# Mutating a minibinder against the sulfurtransferase TusD

Target, TusD from Buchnera aphidicola: MKYILTVSGPPYGTQNSNSALLFARALILKKHQLKSIFFYSLGVYNANSMIYPSQDEFNIIKSFIKLSFLHQIKLYICMNSAYQKGILSKEMALKLGFLDGNLSKNFQLTGLSTLAVQIYKCDRFIQF

Starting binder, 75 residues: QSRLERAFSRLLALLPPEERPRVIRGFSDLLATGSEASEAAFLEFLRALSPDNAEEVVERGEEVIDALREARRDQ

Here is the predicted structure of the unmutated complex.
Amino acid sequence: MKYILTVSGPPYGTQNSNSALLFARALILKKHQLKSIFFYSLGVYNANSMIYPSQDEFNIIKSFIKLSFLHQIKLYICMNSAYQKGILSKEMALKLGFLDGNLSKNFQLTGLSTLAVQIYKCDRFIQF
Amino acid sequence: QSRLERAFSRLLALLPPEERPRVIRGFSDLLATGSEASEAAFLEFLRALSPDNAEEVVERGEEVIDALREARRDQ
């Protein structure tokens, strides 16, 4: 079955991102097809390349990126939510007068209307 | 960009950014059932979501429903 997951919670302070990661791993183990993970609302903080977790904290962002690379899972981030929360591509950062952006290169900017079409095309849609 | 994507974009544009994810949840519920009752429930959800702009939001929601019906017929 083809799955799409969304994540609306930050990388730490809540369980949204951790639950999504565990579920994503379970889907792969059961040989389901995880097409993409879509980050919006507070979930856009998962795409912040400048987060520095303490040495004893689990690095969930690195885990999403590893999963994406190993299993060809697309990581999407809502452009409007990202920009409103200070997660900027290099292009947007330069446009605003900054020297560089903080958007991880592993995340692709998109919109919620694109998510709606992707949900229509998949078999299961699970929200975290 | 498909008719469904364009219709959804127009609907989202009428809402404050913080309310837009709620429409995704409502649309997911509509897709799960696909009945006339679920379409009516989706429009009532949109009306309650933006009471001050309910007429225009419902009109955009009807366009989303029409685009969805077209996409399903072409399947």

The site on TusD includes a helical stretch from L112 to Y120, strand residues T6 and R124 to Q127, the loop residue Y40, and a polar patch of N80, S81 and Q84. All structures and effects on binding here are computed, not measured in a laboratory. Each mutant is compared with its parent, the best design so far, and mutations carry forward only where stated.

## I24->E

Problem: How does I24->E affect the thermodynamic favorability of binding?

Solution: It is predicted to go down. A hydrophobic residue in binder helix 2 becomes acidic, but neither design is placed reliably on the target, so contacts cannot explain the loss.

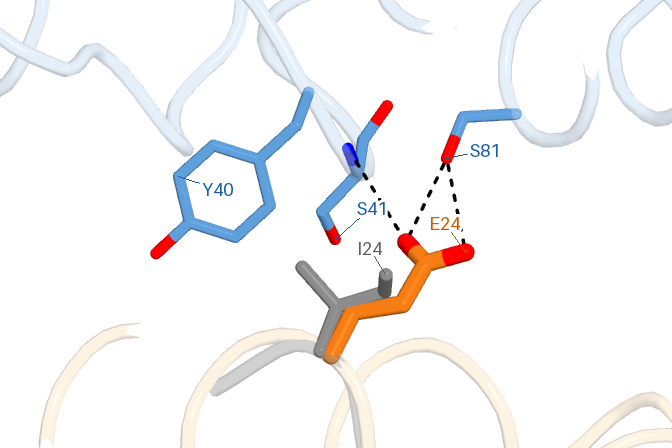
I24->E near target Y40, S41 and S81, with the parent overlaid on the mutant's pose (old side chain gray, new orange, target blue). In every panel, a dashed line is a polar contact in that particular model; only those that persist from model to model count as bonds in the text.

## Q75->L

Problem: Which binds more strongly, the Q75->L mutant or the parent?

Solution: The parent, by prediction. Making the binder's last residue hydrophobic leaves its placement uncertain, and no structural reason can be given.

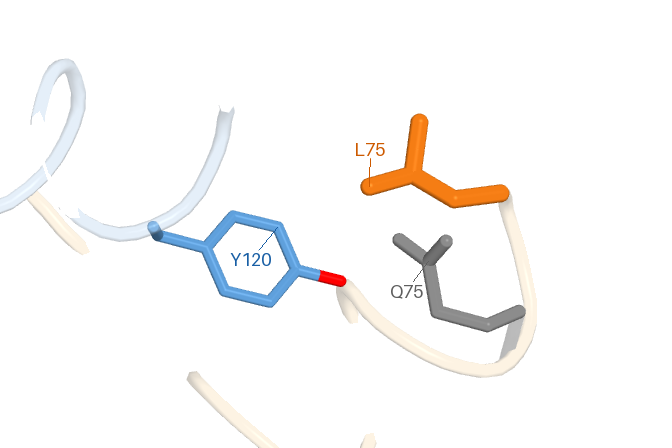
Q75->L with target Y120.

## R25->A

Problem: What is the likely effect of R25->A?

Solution: A loss in binding is predicted. Helix 2 gives up a long, positive side chain, but there is still no dependable interface to interpret.

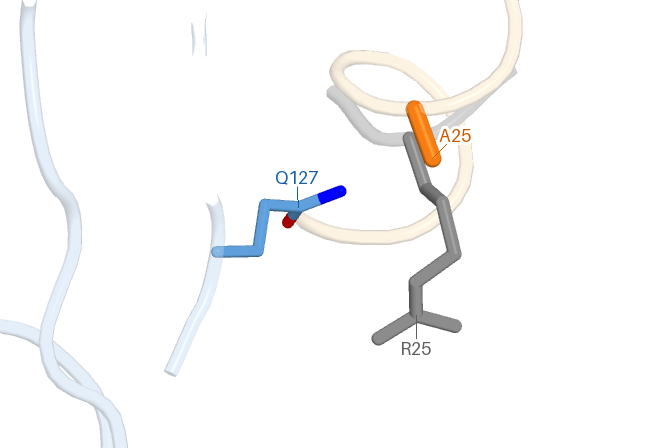
R25->A with target Q127.

## P21->M

Problem: Does P21->M reduce the binder's hold on the target?

Solution: No, the predicted hold becomes far firmer. The binder now settles into a definite position, with M21 of helix 2 against target Y40 and L115. Methionine's long, flexible, nonpolar side chain plausibly reaches a surface that proline cannot, and removing proline may also help the helix. This mutant becomes the parent.

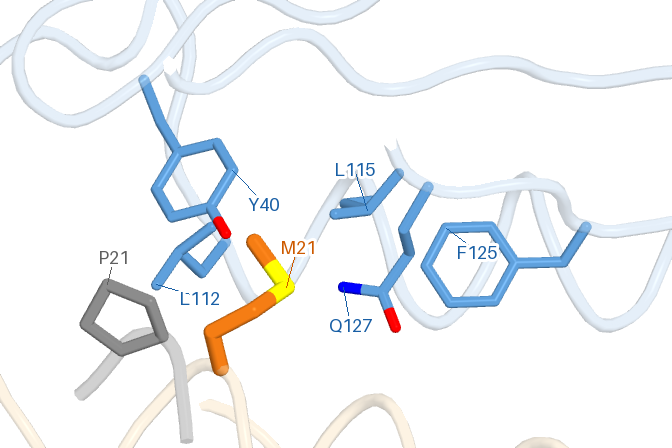
P21->M among target Y40, L112, L115, F125 and Q127.

## I24->L

Problem: After I24->L, does the binder attach better than before?

Solution: Yes, it is predicted to attach better. Both side chains lie against target L112, L115 and A116, though leucine drops the contact with F125. Binder R25 now rests on target F125 and hydrogen-bonds to its backbone, binder F27 reaches target Y120, and binder L4 leaves target V117. Leucine branches farther from the backbone, which may let helix 2 seat better. L24 carries forward.

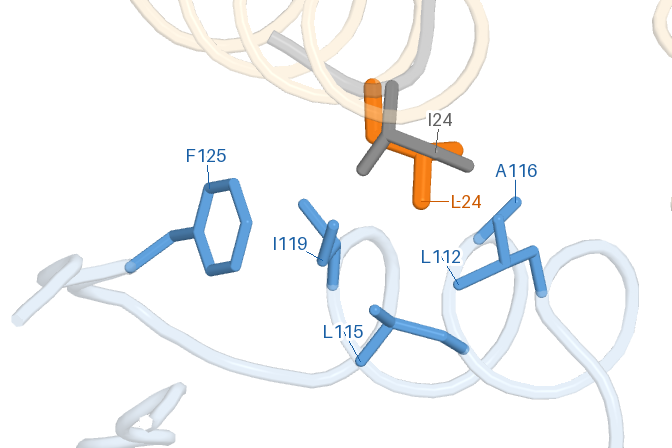
I24->L among target L112, L115, A116, I119 and F125.

## L12->W

Problem: Does L12->W sacrifice binding strength?

Solution: Yes, much predicted strength is lost. This helix 1 position still meets target L112, but the binder shifts. Its E5 trades a hydrogen bond to target T114 for bonds to the backbone of L112 and S113, and its L4 leaves target Y120. Tryptophan's double ring is probably too bulky for the original arrangement.

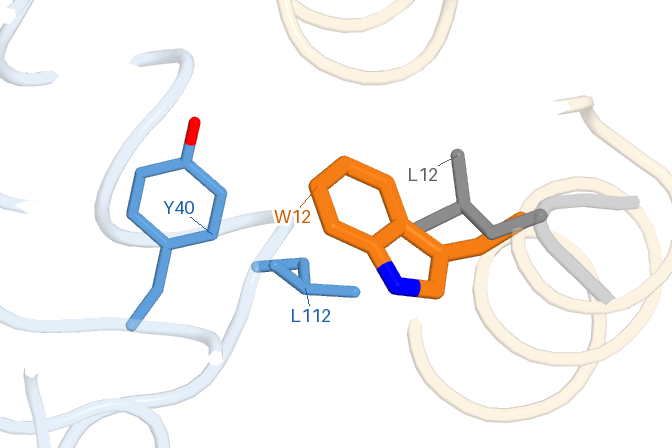
L12->W near target Y40 and L112, with the parent overlaid on the mutant's pose.

## A32->R

Problem: How does the favorability of binding respond to A32->R?

Solution: It is essentially unaffected in the prediction. Neither residue makes lasting contact with the target from this position in helix 2.

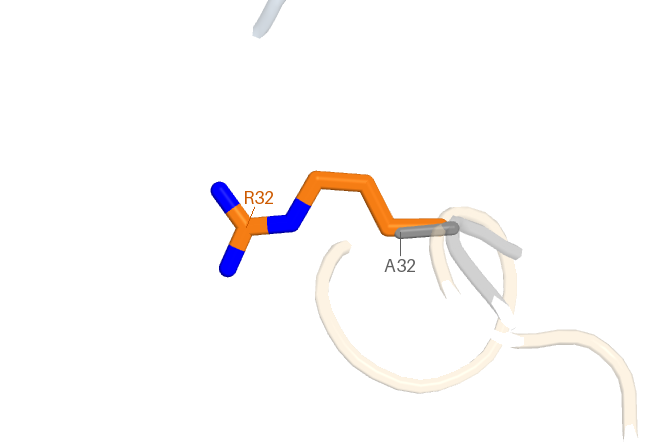
A32->R, with no target residue near enough to draw.

## P17->E

Problem: Rank P17->E against the parent: which binds more strongly?

Solution: Neither; they are predicted to be about equal. In helix 2, P17 has no consistent target partner, and E17 only grazes target N80, S81 and Q84, apparently too lightly to matter.

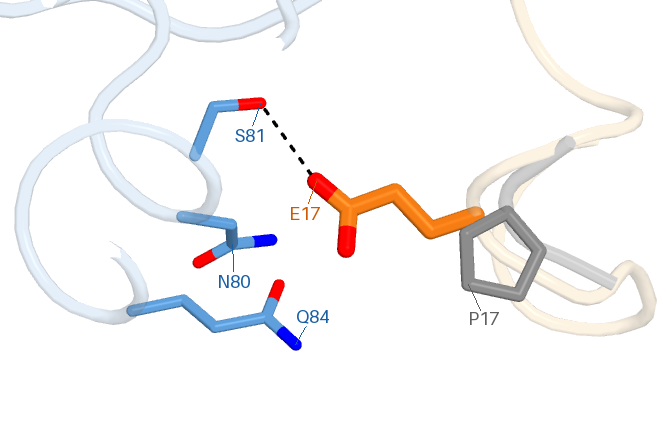
P17->E beside target N80, S81 and Q84.

## E5->A

Problem: What is E5->A likely to do?

Solution: It is expected to weaken binding. In helix 1, E5 lies along target S113, T114 and V117 and hydrogen-bonds to T114. Alanine merely brushes S113 and V117, so the lost reach and hydrogen bond are the likely causes.

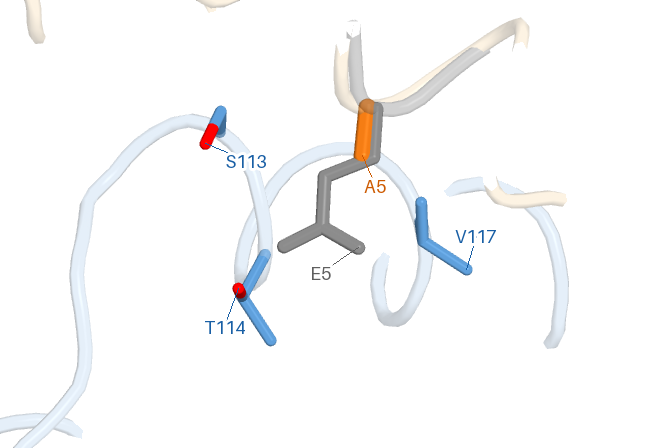
E5->A beside target S113, T114 and V117.

## E5->L, S9->L and L24->I

Problem: Do E5->L, S9->L and L24->I together loosen the binder's hold?

Solution: Yes, the predicted hold is greatly reduced, and the binder no longer has a clear placement. L5 cannot keep the hydrogen bond to target T114, L9 adds nonpolar bulk where serine skimmed target S113, and I24 reverses an earlier gain. Any of these could contribute.

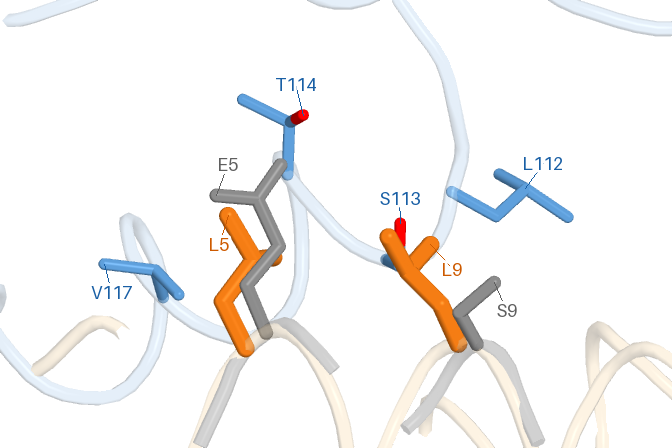
E5->L and S9->L overlaid on the parent's pose, near target L112, S113, T114 and V117.

## E5->Q

Problem: Does the binder attach better after E5->Q?

Solution: No, it is modelled to attach about as before. Q5 keeps the hydrogen bond to target T114 and the packing against S113 and V117, while binder S9 gains a hydrogen bond to S113. Together with the alanine result, this suggests that length and hydrogen bonding matter more here than negative charge.

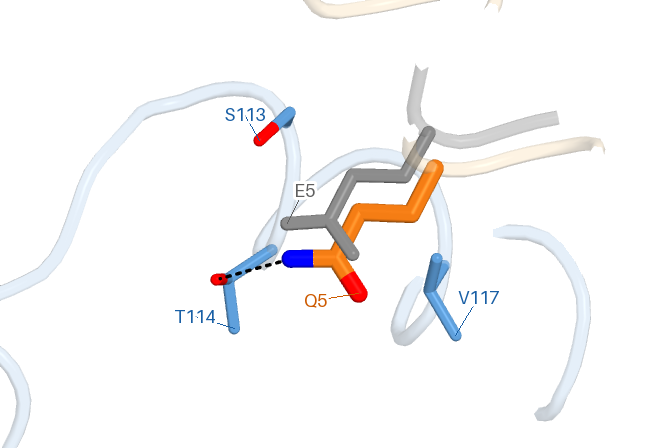
E5->Q beside target S113, T114 and V117.

## R20->M

Problem: Does R20->M cost binding strength?

Solution: Yes, predicted strength falls. Both side chains reach from helix 2 to target L112, and binder L24 even gains contact with target I119, so the contacts do not explain the loss.

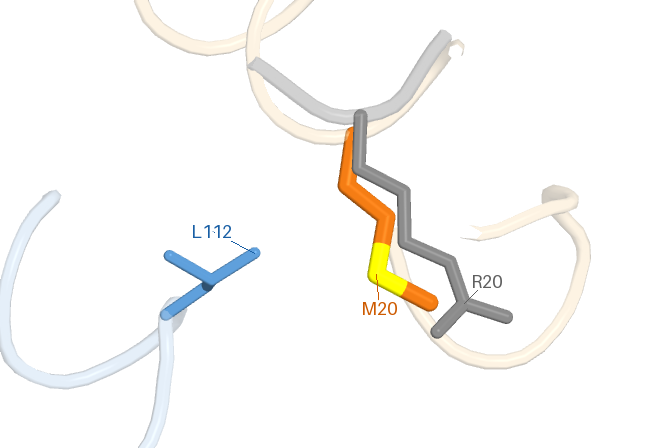
R20->M with target L112.

## F27->A, L31->Y and L68->K

Problem: How do F27->A, L31->Y and L68->K affect the favorability of binding?

Solution: It drops sharply in the prediction, and no reliable complex remains. In the parent, all three residues press against target Y120, with F27 also meeting target A116 and L31 meeting target I119. Removing a ring, enlarging a leucine and adding a charge probably dismantle this hydrophobic cluster, though their separate effects are unknown.

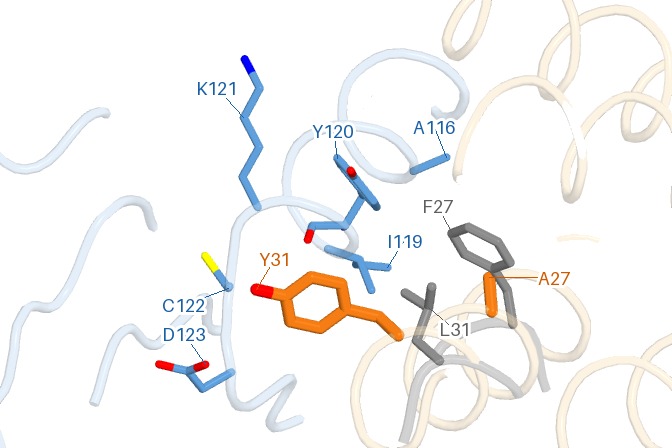
L31->Y and F27->A near target A116, I119 and Y120.

## L4->F, E5->K and R72->H

Problem: Which binds more strongly, the parent or the mutant with L4->F, E5->K and R72->H?

Solution: The parent, by a wide predicted margin. Binder position 4 moves from target Y120 to A116 and V117. K5 retains only target V117 and loses the T114 hydrogen bond, while H72 in helix 4 sits against Y120, which arginine only grazed. The lost bond fits the E5->A result, but no single mutation can be blamed.

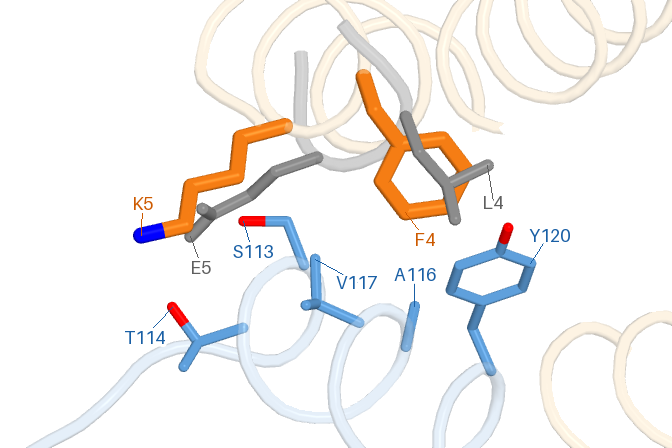
E5->K and L4->F near target S113, T114, A116, V117 and Y120.

## L12->F, P17->E and A32->R

Problem: What is the likely effect of L12->F, P17->E and A32->R together?

Solution: A gain in binding is predicted. F12 keeps target L112 and adds S113, E17 hydrogen-bonds to target S81, and R32 comes near target R124, a potentially repulsive pairing. Elsewhere, binder S9 hydrogen-bonds to target S113, and binder M21 and L24 reach target T6 and I119, respectively.

E17 and R32 each change little alone, which points toward F12, whose single ring may fit where tryptophan does not. However, F12 is untested alone, and the gain may need the combination. All three mutations carry forward.

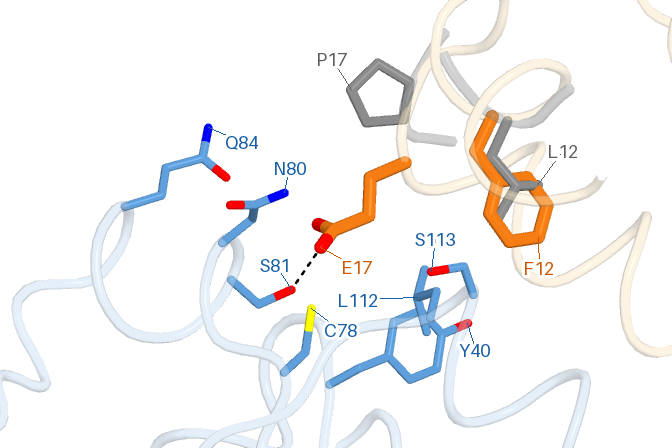
L12->F and P17->E near target Y40, S81, L112 and S113.

## Q1->S, E5->A and L31->V

Problem: Do Q1->S, E5->A and L31->V reduce the hold on the target?

Solution: Yes, the computed hold is reduced. S1 makes only glancing contact with target V117, A5 loses the bond to target T114, and the shorter V31 keeps target Y120 but not I119. Binder F27 picks up I119 and the backbone of binder A71 hydrogen-bonds to Y120, apparently without compensating. E5->A plausibly contributes, given its effect alone.

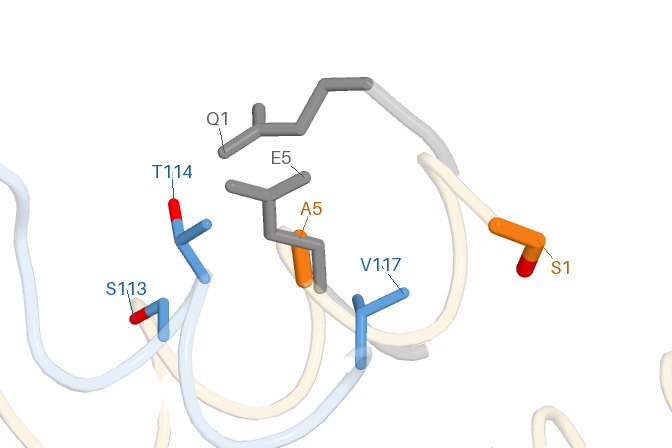
E5->A and Q1->S near target S113, T114 and V117.

## S50->A

Problem: With S50->A, does the binder attach better?

Solution: No, predicted attachment stays about the same. This binder loop position has no persistent contact with the target as either serine or alanine.

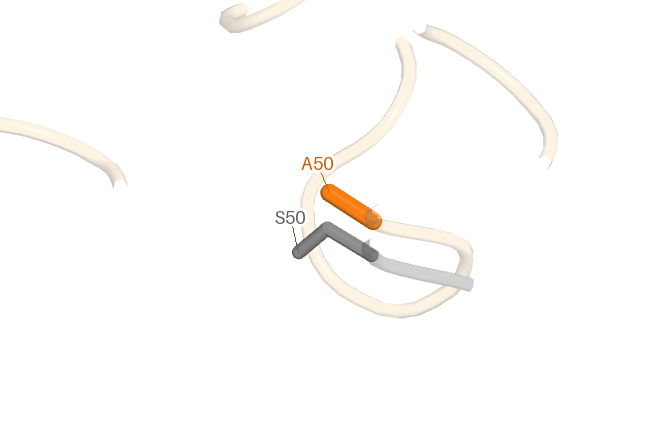
S50->A, with no target residue in drawing range.

## E18->D

Problem: Does E18->D sacrifice binding strength?

Solution: No, predicted strength is preserved. The helix 2 side chain shortens but keeps its charge, and neither version steadily engages the target.

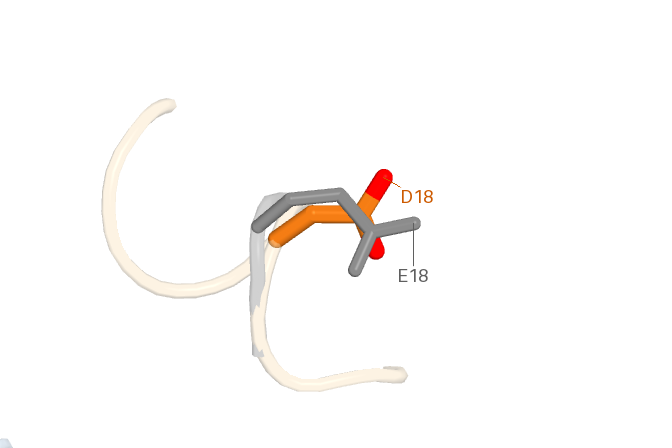
E18->D, with no target residue close enough to show.

## S9->D, D29->R and V57->A

Problem: How is the favorability of binding affected by S9->D, D29->R and V57->A?

Solution: It is predicted to stay about level. D9 hydrogen-bonds to target S113 as serine does, and binder positions 29 and 57 make no lasting target contact. Binder R25 loses its packing and backbone bond with target F125, while binder M21 gains F125 and binder L4 gains target V117. These changes may offset one another.

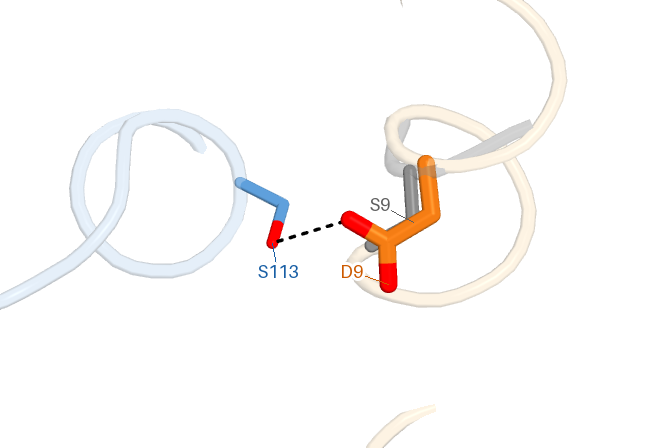
S9->D beside target S113.

## The resulting design

The best design carries L12->F, P17->E, P21->M, I24->L and A32->R. It is predicted to bind far better than the starting binder, through a confidently modelled interface.

Final sequence: QSRLERAFSRLFALLPEEERMRVLRGFSDLLRTGSEASEAAFLEFLRALSPDNAEEVVERGEEVIDALREARRDQ

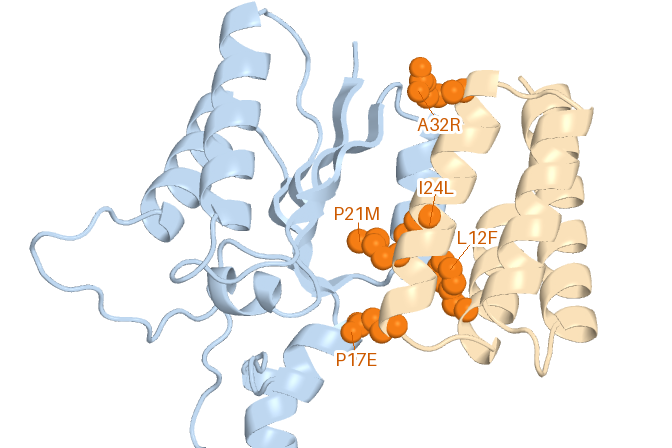
The final complex, with the target pale blue, the binder pale orange and the side chains that differ from the start as orange spheres.

## What TusD wants from a binder

The predictions favor a hydrophobic face on binder helix 2. Methionine at 21, the source of the largest gain, reaches target T6, Y40, L112 and L115. Leucine is preferred to isoleucine at 24, where it spans the target helix and F125. Binder F27 and L31 join L4, L68 and A71 in a nonpolar cluster around target Y120. Arginine fares better than methionine at 20 and than alanine at 25, although R25's contact with target F125 appears replaceable.

On helix 1, they favor a long polar residue at 5, glutamate or glutamine, that hydrogen-bonds to target T114. Serine or aspartate at 9 can bond to target S113, against which binder F8 also rests. Phenylalanine at 12 suits target L112 and S113, at least alongside binder E17 and R32.

They argue against proline at 21, glutamate at 24, tryptophan at 12, side chains at 5 that give up the T114 bond, and combined changes that strip or add charge to the cluster around Y120. Mutations away from the interface, as at 18 and 50, offer little predicted benefit.